Substitutions in a minibinder against bacterial thioredoxin

The target was bacterial thioredoxin, with the sequence: MSEEKGSVEPRVLSQENFEETINGSKPVLVDFFATWCGPCQMMLPVLHDIAKDEAENSFVVGALNIDDAPDIAAKYGVMSVPSFLVFKDGKEVARMMGAMPKEMLVEKVKSAIK

The starting minibinder had the sequence: SEEEFSEEELERAYERILRRLRRRLRREVRRGRPVPFPVEVPMRGGEIYYFAQYIRVRREEEVERAVERFRRFLRQ

All structures and binding outcomes described here were predicted computationally, and none was measured in an experiment.

The first design introduced Tyr49Arg+Arg69Glu into the binder, and our calculations indicated that the pair favored complex formation. In the binder's second helix, Arg69 had hydrogen-bonded to the backbone of target Gly77 and rested on target Met97, but lay near the like charge of target Arg95. Glu69 formed a salt bridge with that arginine instead. In the second strand, Arg49 kept the tyrosine's contact with target Met104 and lost the one with Pro101. Turning repulsion into attraction was a plausible explanation, although neither substitution was tested alone. This design became the baseline, the best so far and the basis for further changes.

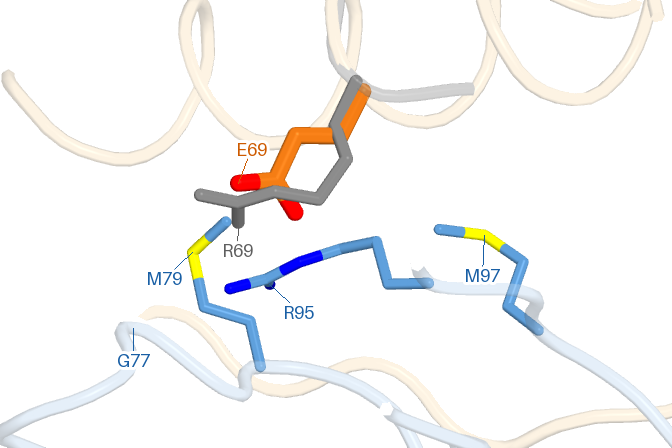
Binder Arg69Glu is shown with target Gly77, Met79, Arg95 and Met97, with the old side chain in gray, the new one in orange and target residues in blue. In every panel, a dashed line is a polar contact in that particular model; a bond that most other predictions lack is treated as absent in the text.

When Arg49Tyr+Arg65Glu was applied to the baseline, predicted binding went down. The restored Tyr49 regained target Pro101, while Glu65 in the second helix only grazed target Met79, against which the arginine had packed. That loss may have outweighed the recovered contact, but the two effects could not be separated. Neither substitution was kept.

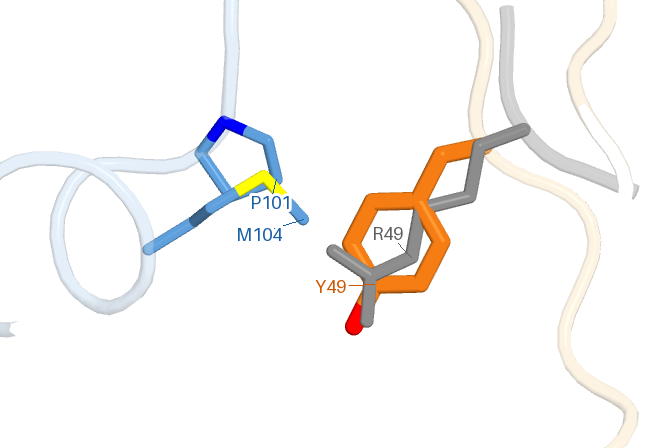
Binder Arg49Tyr is shown with target Pro101 and Met104.

All told, the Pro34Ala design was predicted to bind more weakly than the baseline. Pro34, in a binder loop, had rested against target Trp36, whereas alanine made no lasting contact. Proline rings often stack well on aromatic faces, and a methyl group was probably too small a replacement. Proline stayed.

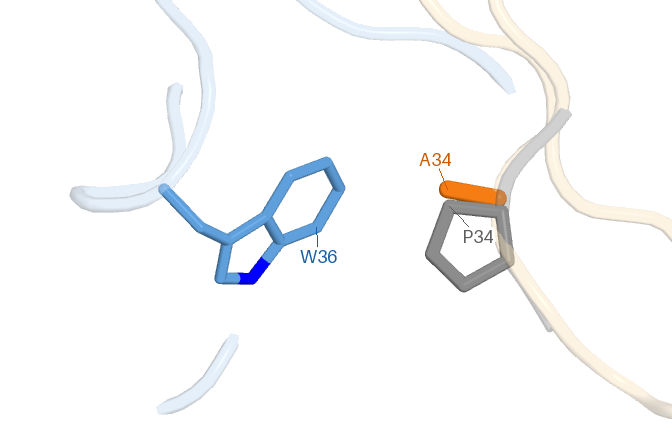
Binder Pro34Ala is shown with target Trp36.

The Val57Thr design was expected to bind far less tightly than the baseline and was dropped. Val57, a loop residue, had only brushed target Met79, and with threonine the binder could not be placed reliably. Threonine has much the same shape but carries a hydroxyl in place of a methyl, so polarity may have been unwelcome. Such a light contact did not explain the size of the loss.

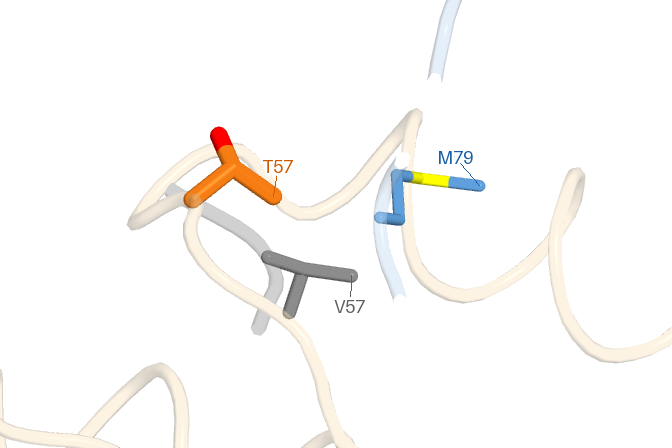
Binder Val57Thr, laid onto the earlier design's pose, is shown with target Met79.

When the binder underwent Tyr54Arg, its complex was predicted to form less readily. Tyr54, in the second strand, had packed against target Trp36 and Cys37 and made a backbone-to-backbone hydrogen bond with target Val81. The arginine design had no trustworthy bound arrangement. A flexible, charged side chain presumably suited this largely nonpolar patch poorly, and tyrosine was retained.

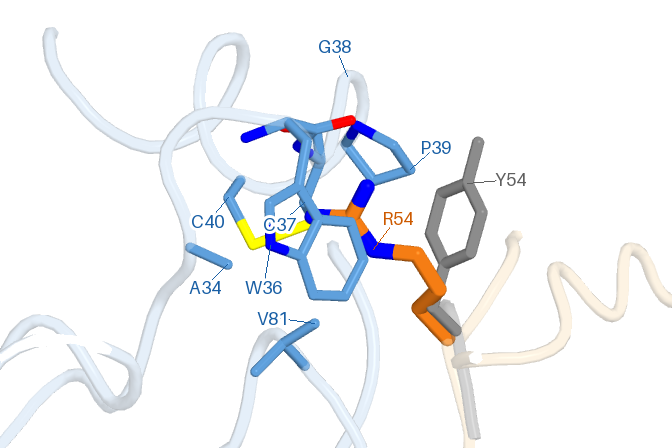
Binder Tyr54Arg, laid onto the earlier design's pose, is shown with target residues including Trp36, Cys37, Pro39 and Val81.

At the adjacent strand position, Ile55Phe raised predicted binding. Isoleucine had packed against target Ser80 alone, while phenylalanine kept that contact and also reached target Met97. Methionine's flexible, sulfur-containing side chain sits well against aromatic rings, so the longer reach probably helped. Phe55 joined Arg49 and Glu69 in the new baseline.

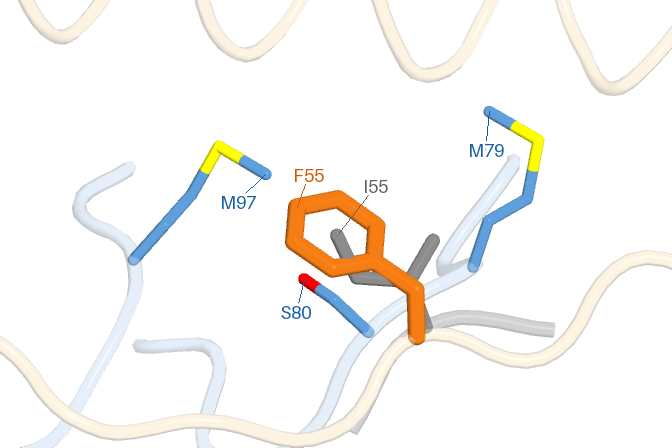
Binder Ile55Phe is shown with target Met79, Ser80 and Met97.

Our calculations indicated that Phe55Val strongly disfavored complex formation. The phenylalanine had spanned target Ser80 and Met97, and with valine no dependable placement emerged. Valine was the smallest of the three residues tried here and phenylalanine the largest, which suggested that the position needed enough bulk to reach the target. The baseline kept Phe55.

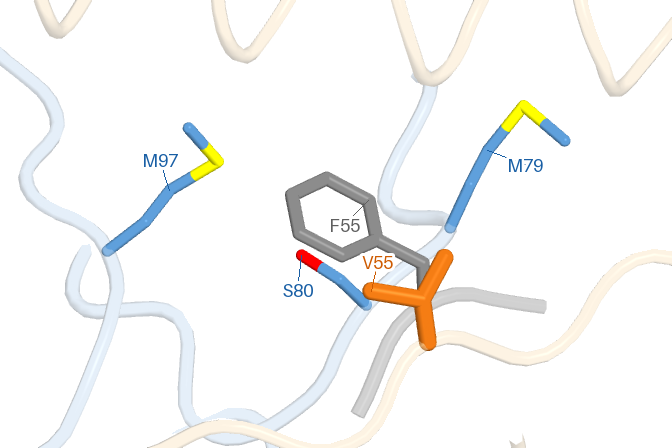
Binder Phe55Val is shown with target Met79, Ser80 and Met97.

When Tyr54Ile was applied to the binder, modelled binding fell sharply. The binder adopted a different pose, in which Ile54 still touched target Trp36 but exchanged Cys37 and Pro39 for Met79. Its backbone hydrogen bond also moved from target Val81 to Met79. The tyrosine side chain therefore seemed to help set how the strand lined up with the target. The design was discarded.

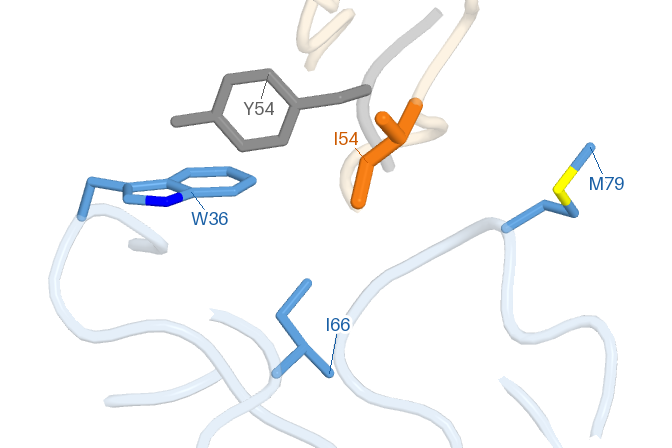
Binder Tyr54Ile is shown with target Trp36, Ile66 and Met79, with the old binder laid onto the new pose.

Overall, the Ile48Glu+Tyr54Ile design was computed to bind much more weakly than the baseline. Position 48, in the second strand, had no persistent target contact with either side chain. The pose again changed, with Ile54 against target Trp36 and Met79 and its backbone bonded to the latter. Tyr54Ile alone had done the same, so it could account for the loss, and Glu48 offered no evident rescue. Neither was carried forward.

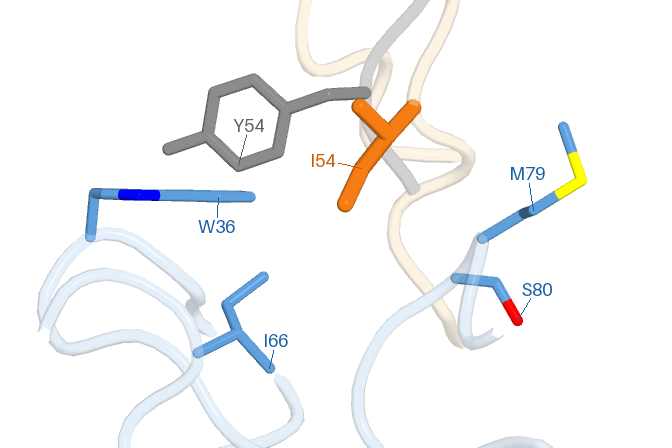
Binder Tyr54Ile from this paired design is shown with target Trp36, Ile66, Met79 and Ser80, with the old binder laid onto the new pose.

The Arg56Ser design was expected to hold the target far less tightly than the baseline. Arg56, in the loop after the second strand, had lain against target Trp36 and formed a salt bridge with target Asp67. Serine lost both interactions and preserved only the backbone hydrogen bond to target Met79. Arginine's combination of length and positive charge apparently mattered, and it stayed.

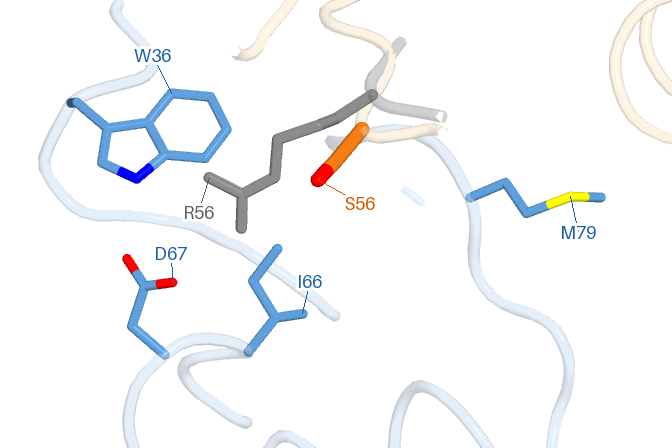
Binder Arg56Ser is shown with target Trp36, Ile66, Asp67 and Met79.

With Tyr54Phe in the binder, the complex was predicted to form much less readily. Only a hydroxyl was removed from the ring that had covered target Trp36, Cys37 and Pro39, yet the binder's position became uncertain. The contacts did not explain this, since the hydrogen bond to target Val81 came from the backbone. An aromatic ring alone seemed insufficient, and Tyr54 remained.

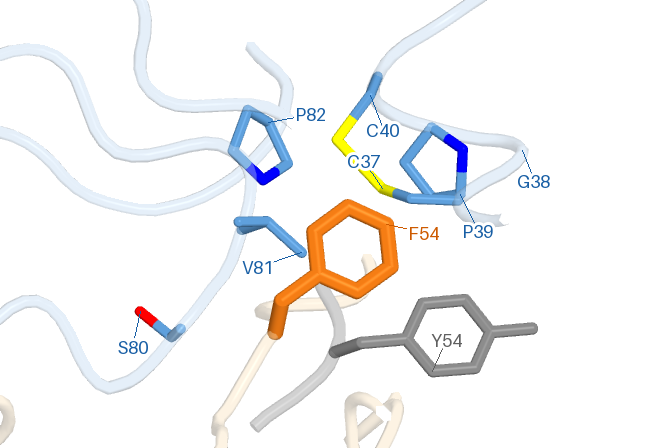
Binder Tyr54Phe, laid onto the earlier design's pose, is shown with target residues including Cys37, Pro39 and Val81.

In the second helix, Glu69Phe greatly lowered predicted binding. Glutamate had paired with target Arg95 and touched target Met97. Phenylalanine packed more widely, against target Gly77, Met79, Arg95 and Met97, but could not form the salt bridge. Complementary charge appeared to be worth more here than extra packing, and Glu69 was kept.

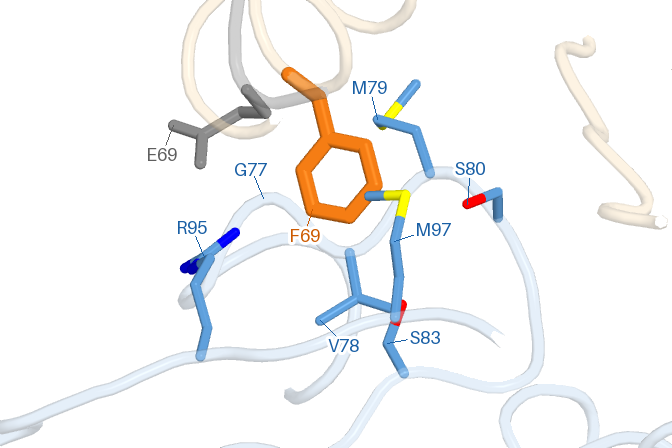
Binder Glu69Phe is shown with target residues including Gly77, Met79, Arg95 and Met97.

Our calculations indicated that Ala66Leu+Glu69Asp, both in the second helix, heavily disfavored complex formation. Leu66 packed against target Met79, as alanine had. Asp69 lost the salt bridge to target Arg95 and only skimmed Met79 and Met97. Elsewhere, binder Arg49 gained a hydrogen bond to the backbone of target Ala99, and binder Gln53 gained contact with target Pro82. Aspartate may have been too short for the bridge, or leucine too bulky for its site. Both were left behind.

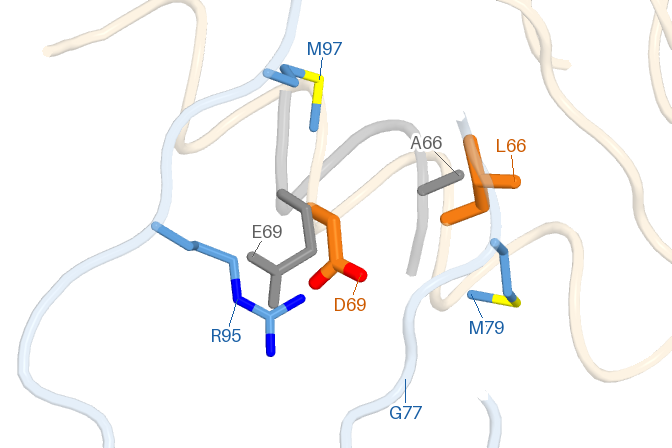
Binder Ala66Leu+Glu69Asp is shown with target Gly77, Met79, Arg95 and Met97.

When Phe70Glu was introduced, computed binding dropped steeply. Phe70, also in the second helix, had packed against target Met97, which glutamate hardly reached. Binder Gln53 also lost its hydrogen bond to the backbone of target Gly98. Although glutamate suited the preceding position, here it faced a nonpolar side chain, probably a poor partner for a charge. The substitution was not adopted.

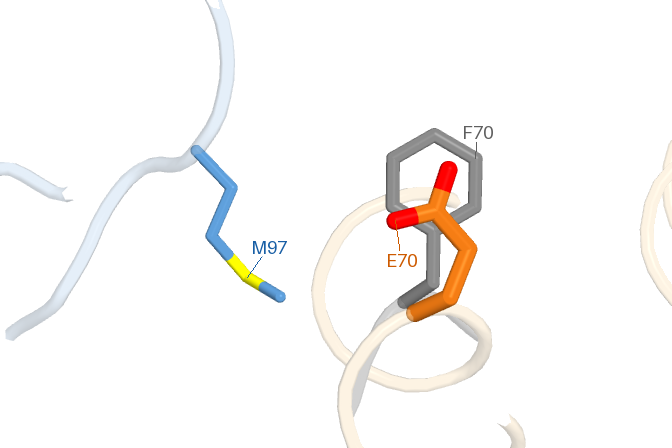
Binder Phe70Glu is shown with target Met97.

All told, the Gln76Leu design had weaker predicted binding than the baseline and was set aside. Gln76, at the binder's C-terminus, had hydrogen-bonded to target Lys108 and the backbone of target Arg95. Leucine, whose side chain cannot make such bonds, found no stable contact, and the bond from binder Gln53 to target Gly98 disappeared too. These lost polar contacts were the likely cause.

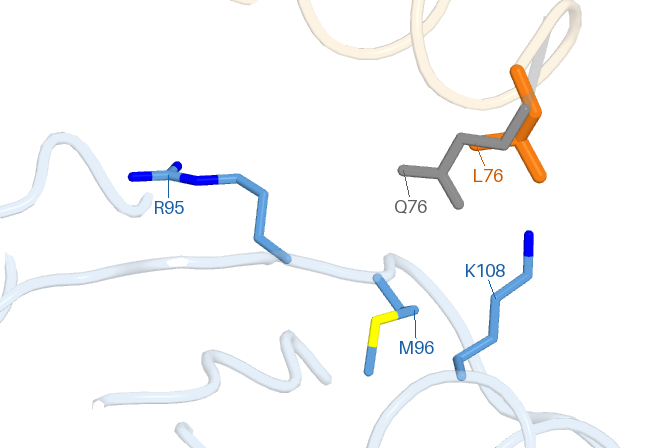
Binder Gln76Leu is shown with target Arg95, Met96 and Lys108.

The Tyr50Pro design was expected to bind more tightly than the baseline. Tyr50, in the second strand, had made only glancing contact with target Ala99. Proline had no consistent target contact, but binder Gln53 gained packing against target Met97. Any benefit was thus probably indirect, perhaps because proline restricted the backbone and changed how the strand sat. Pro50 was carried into the new baseline.

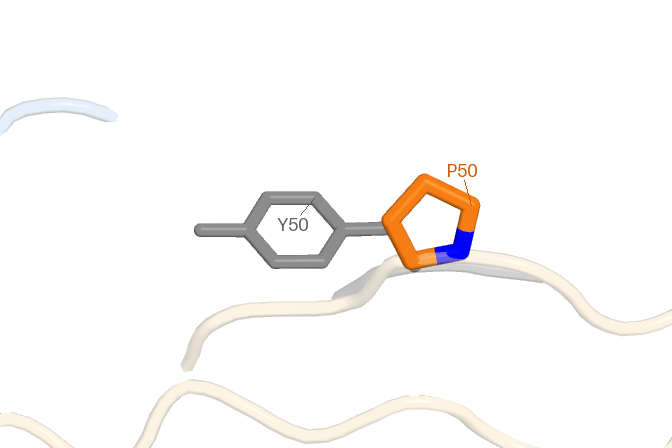
Binder Tyr50Pro is shown with the old binder laid onto the new pose and no target residue close enough to draw.

When the binder underwent Phe51Val, its complex was predicted to form less readily. Phe51, in the second strand, had lain on target Gly98, while valine did not stay in touch with the target. Glycine leaves the backbone open to a flat ring, and valine was probably too short to cover it. Phe51 was retained.

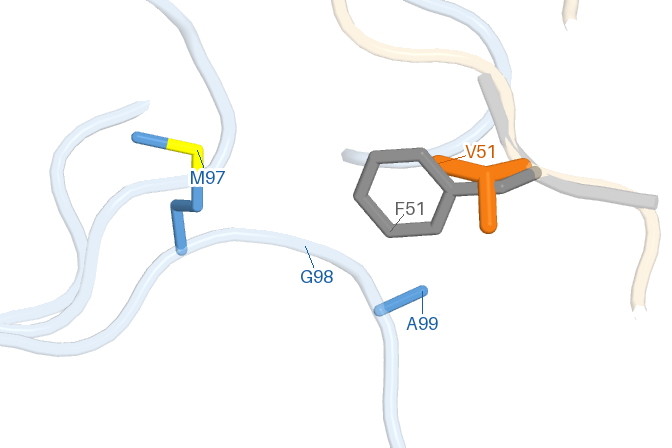
Binder Phe51Val is shown with target Met97, Gly98 and Ala99.

In a loop near the binder's N-terminus, Phe5Tyr kept predicted binding about steady. Neither residue had a sustained contact with the target, so the added hydroxyl presumably had little to affect. The baseline was unchanged.

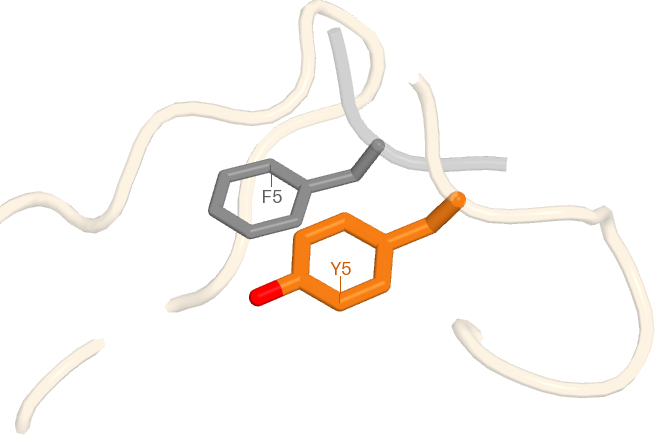
Binder Phe5Tyr is shown with no target residue close enough to draw.

Our calculations indicated that Pro34Arg+Val57Asp strongly disfavored complex formation. In the baseline, loop residues Pro34 and Val57 had packed against target Trp36 and Met79, respectively. With charges at both nonpolar contacts, the binder could not be positioned with confidence. Each site had already been sensitive to a milder substitution, so either or both could have been responsible. The pair was dropped.

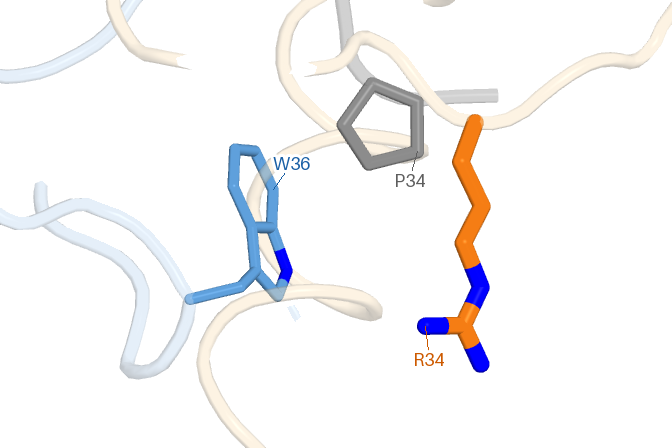
Binder Pro34Arg, laid onto the earlier design's pose, is shown with target Trp36.

The best design overall carried Tyr49Arg+Tyr50Pro+Ile55Phe+Arg69Glu. It was predicted to bind far better than the starting minibinder, and its interface was modelled with confidence.

Its sequence was: SEEEFSEEELERAYERILRRLRRRLRREVRRGRPVPFPVEVPMRGGEIRPFAQYFRVRREEEVERAVEEFRRFLRQ

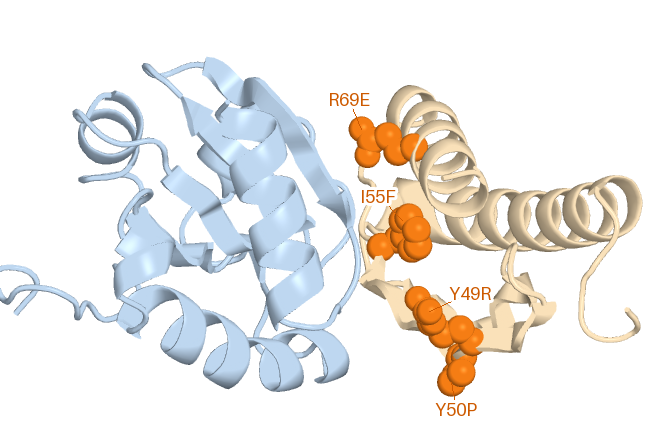
The whole final complex is shown with the target in pale blue, the binder in pale orange and the side chains that differ from the start as orange spheres.

Taken together, the predictions favored a binder whose second strand and following loop paired, backbone to backbone, with target Val81 and Met79. They favored tyrosine specifically at binder position 54, against target Trp36, Cys37 and Pro39, and a long, positive side chain at 56 to reach target Asp67. Phenylalanine was preferred at binder positions 51 and 55, over target Gly98 and Ser80, and proline at 50. Binder Gln53 was never varied, but in the final complex it hydrogen-bonded to target Ser80 and the backbone of Val81, Pro82 and Gly98.

Around that strand, the predictions favored nonpolar contacts from binder Pro34, Val57 and Phe70 to target Trp36, Met79 and Met97, respectively, and glutamate at binder position 69 opposite target Arg95. Glutamine was preferred to leucine at 76, although its contacts did not persist in the final complex. The changes to avoid were replacing Tyr54, shortening the side chains at binder positions 51, 55 and 56, putting polar or charged groups at the nonpolar contacts, and trading a salt bridge for more packing.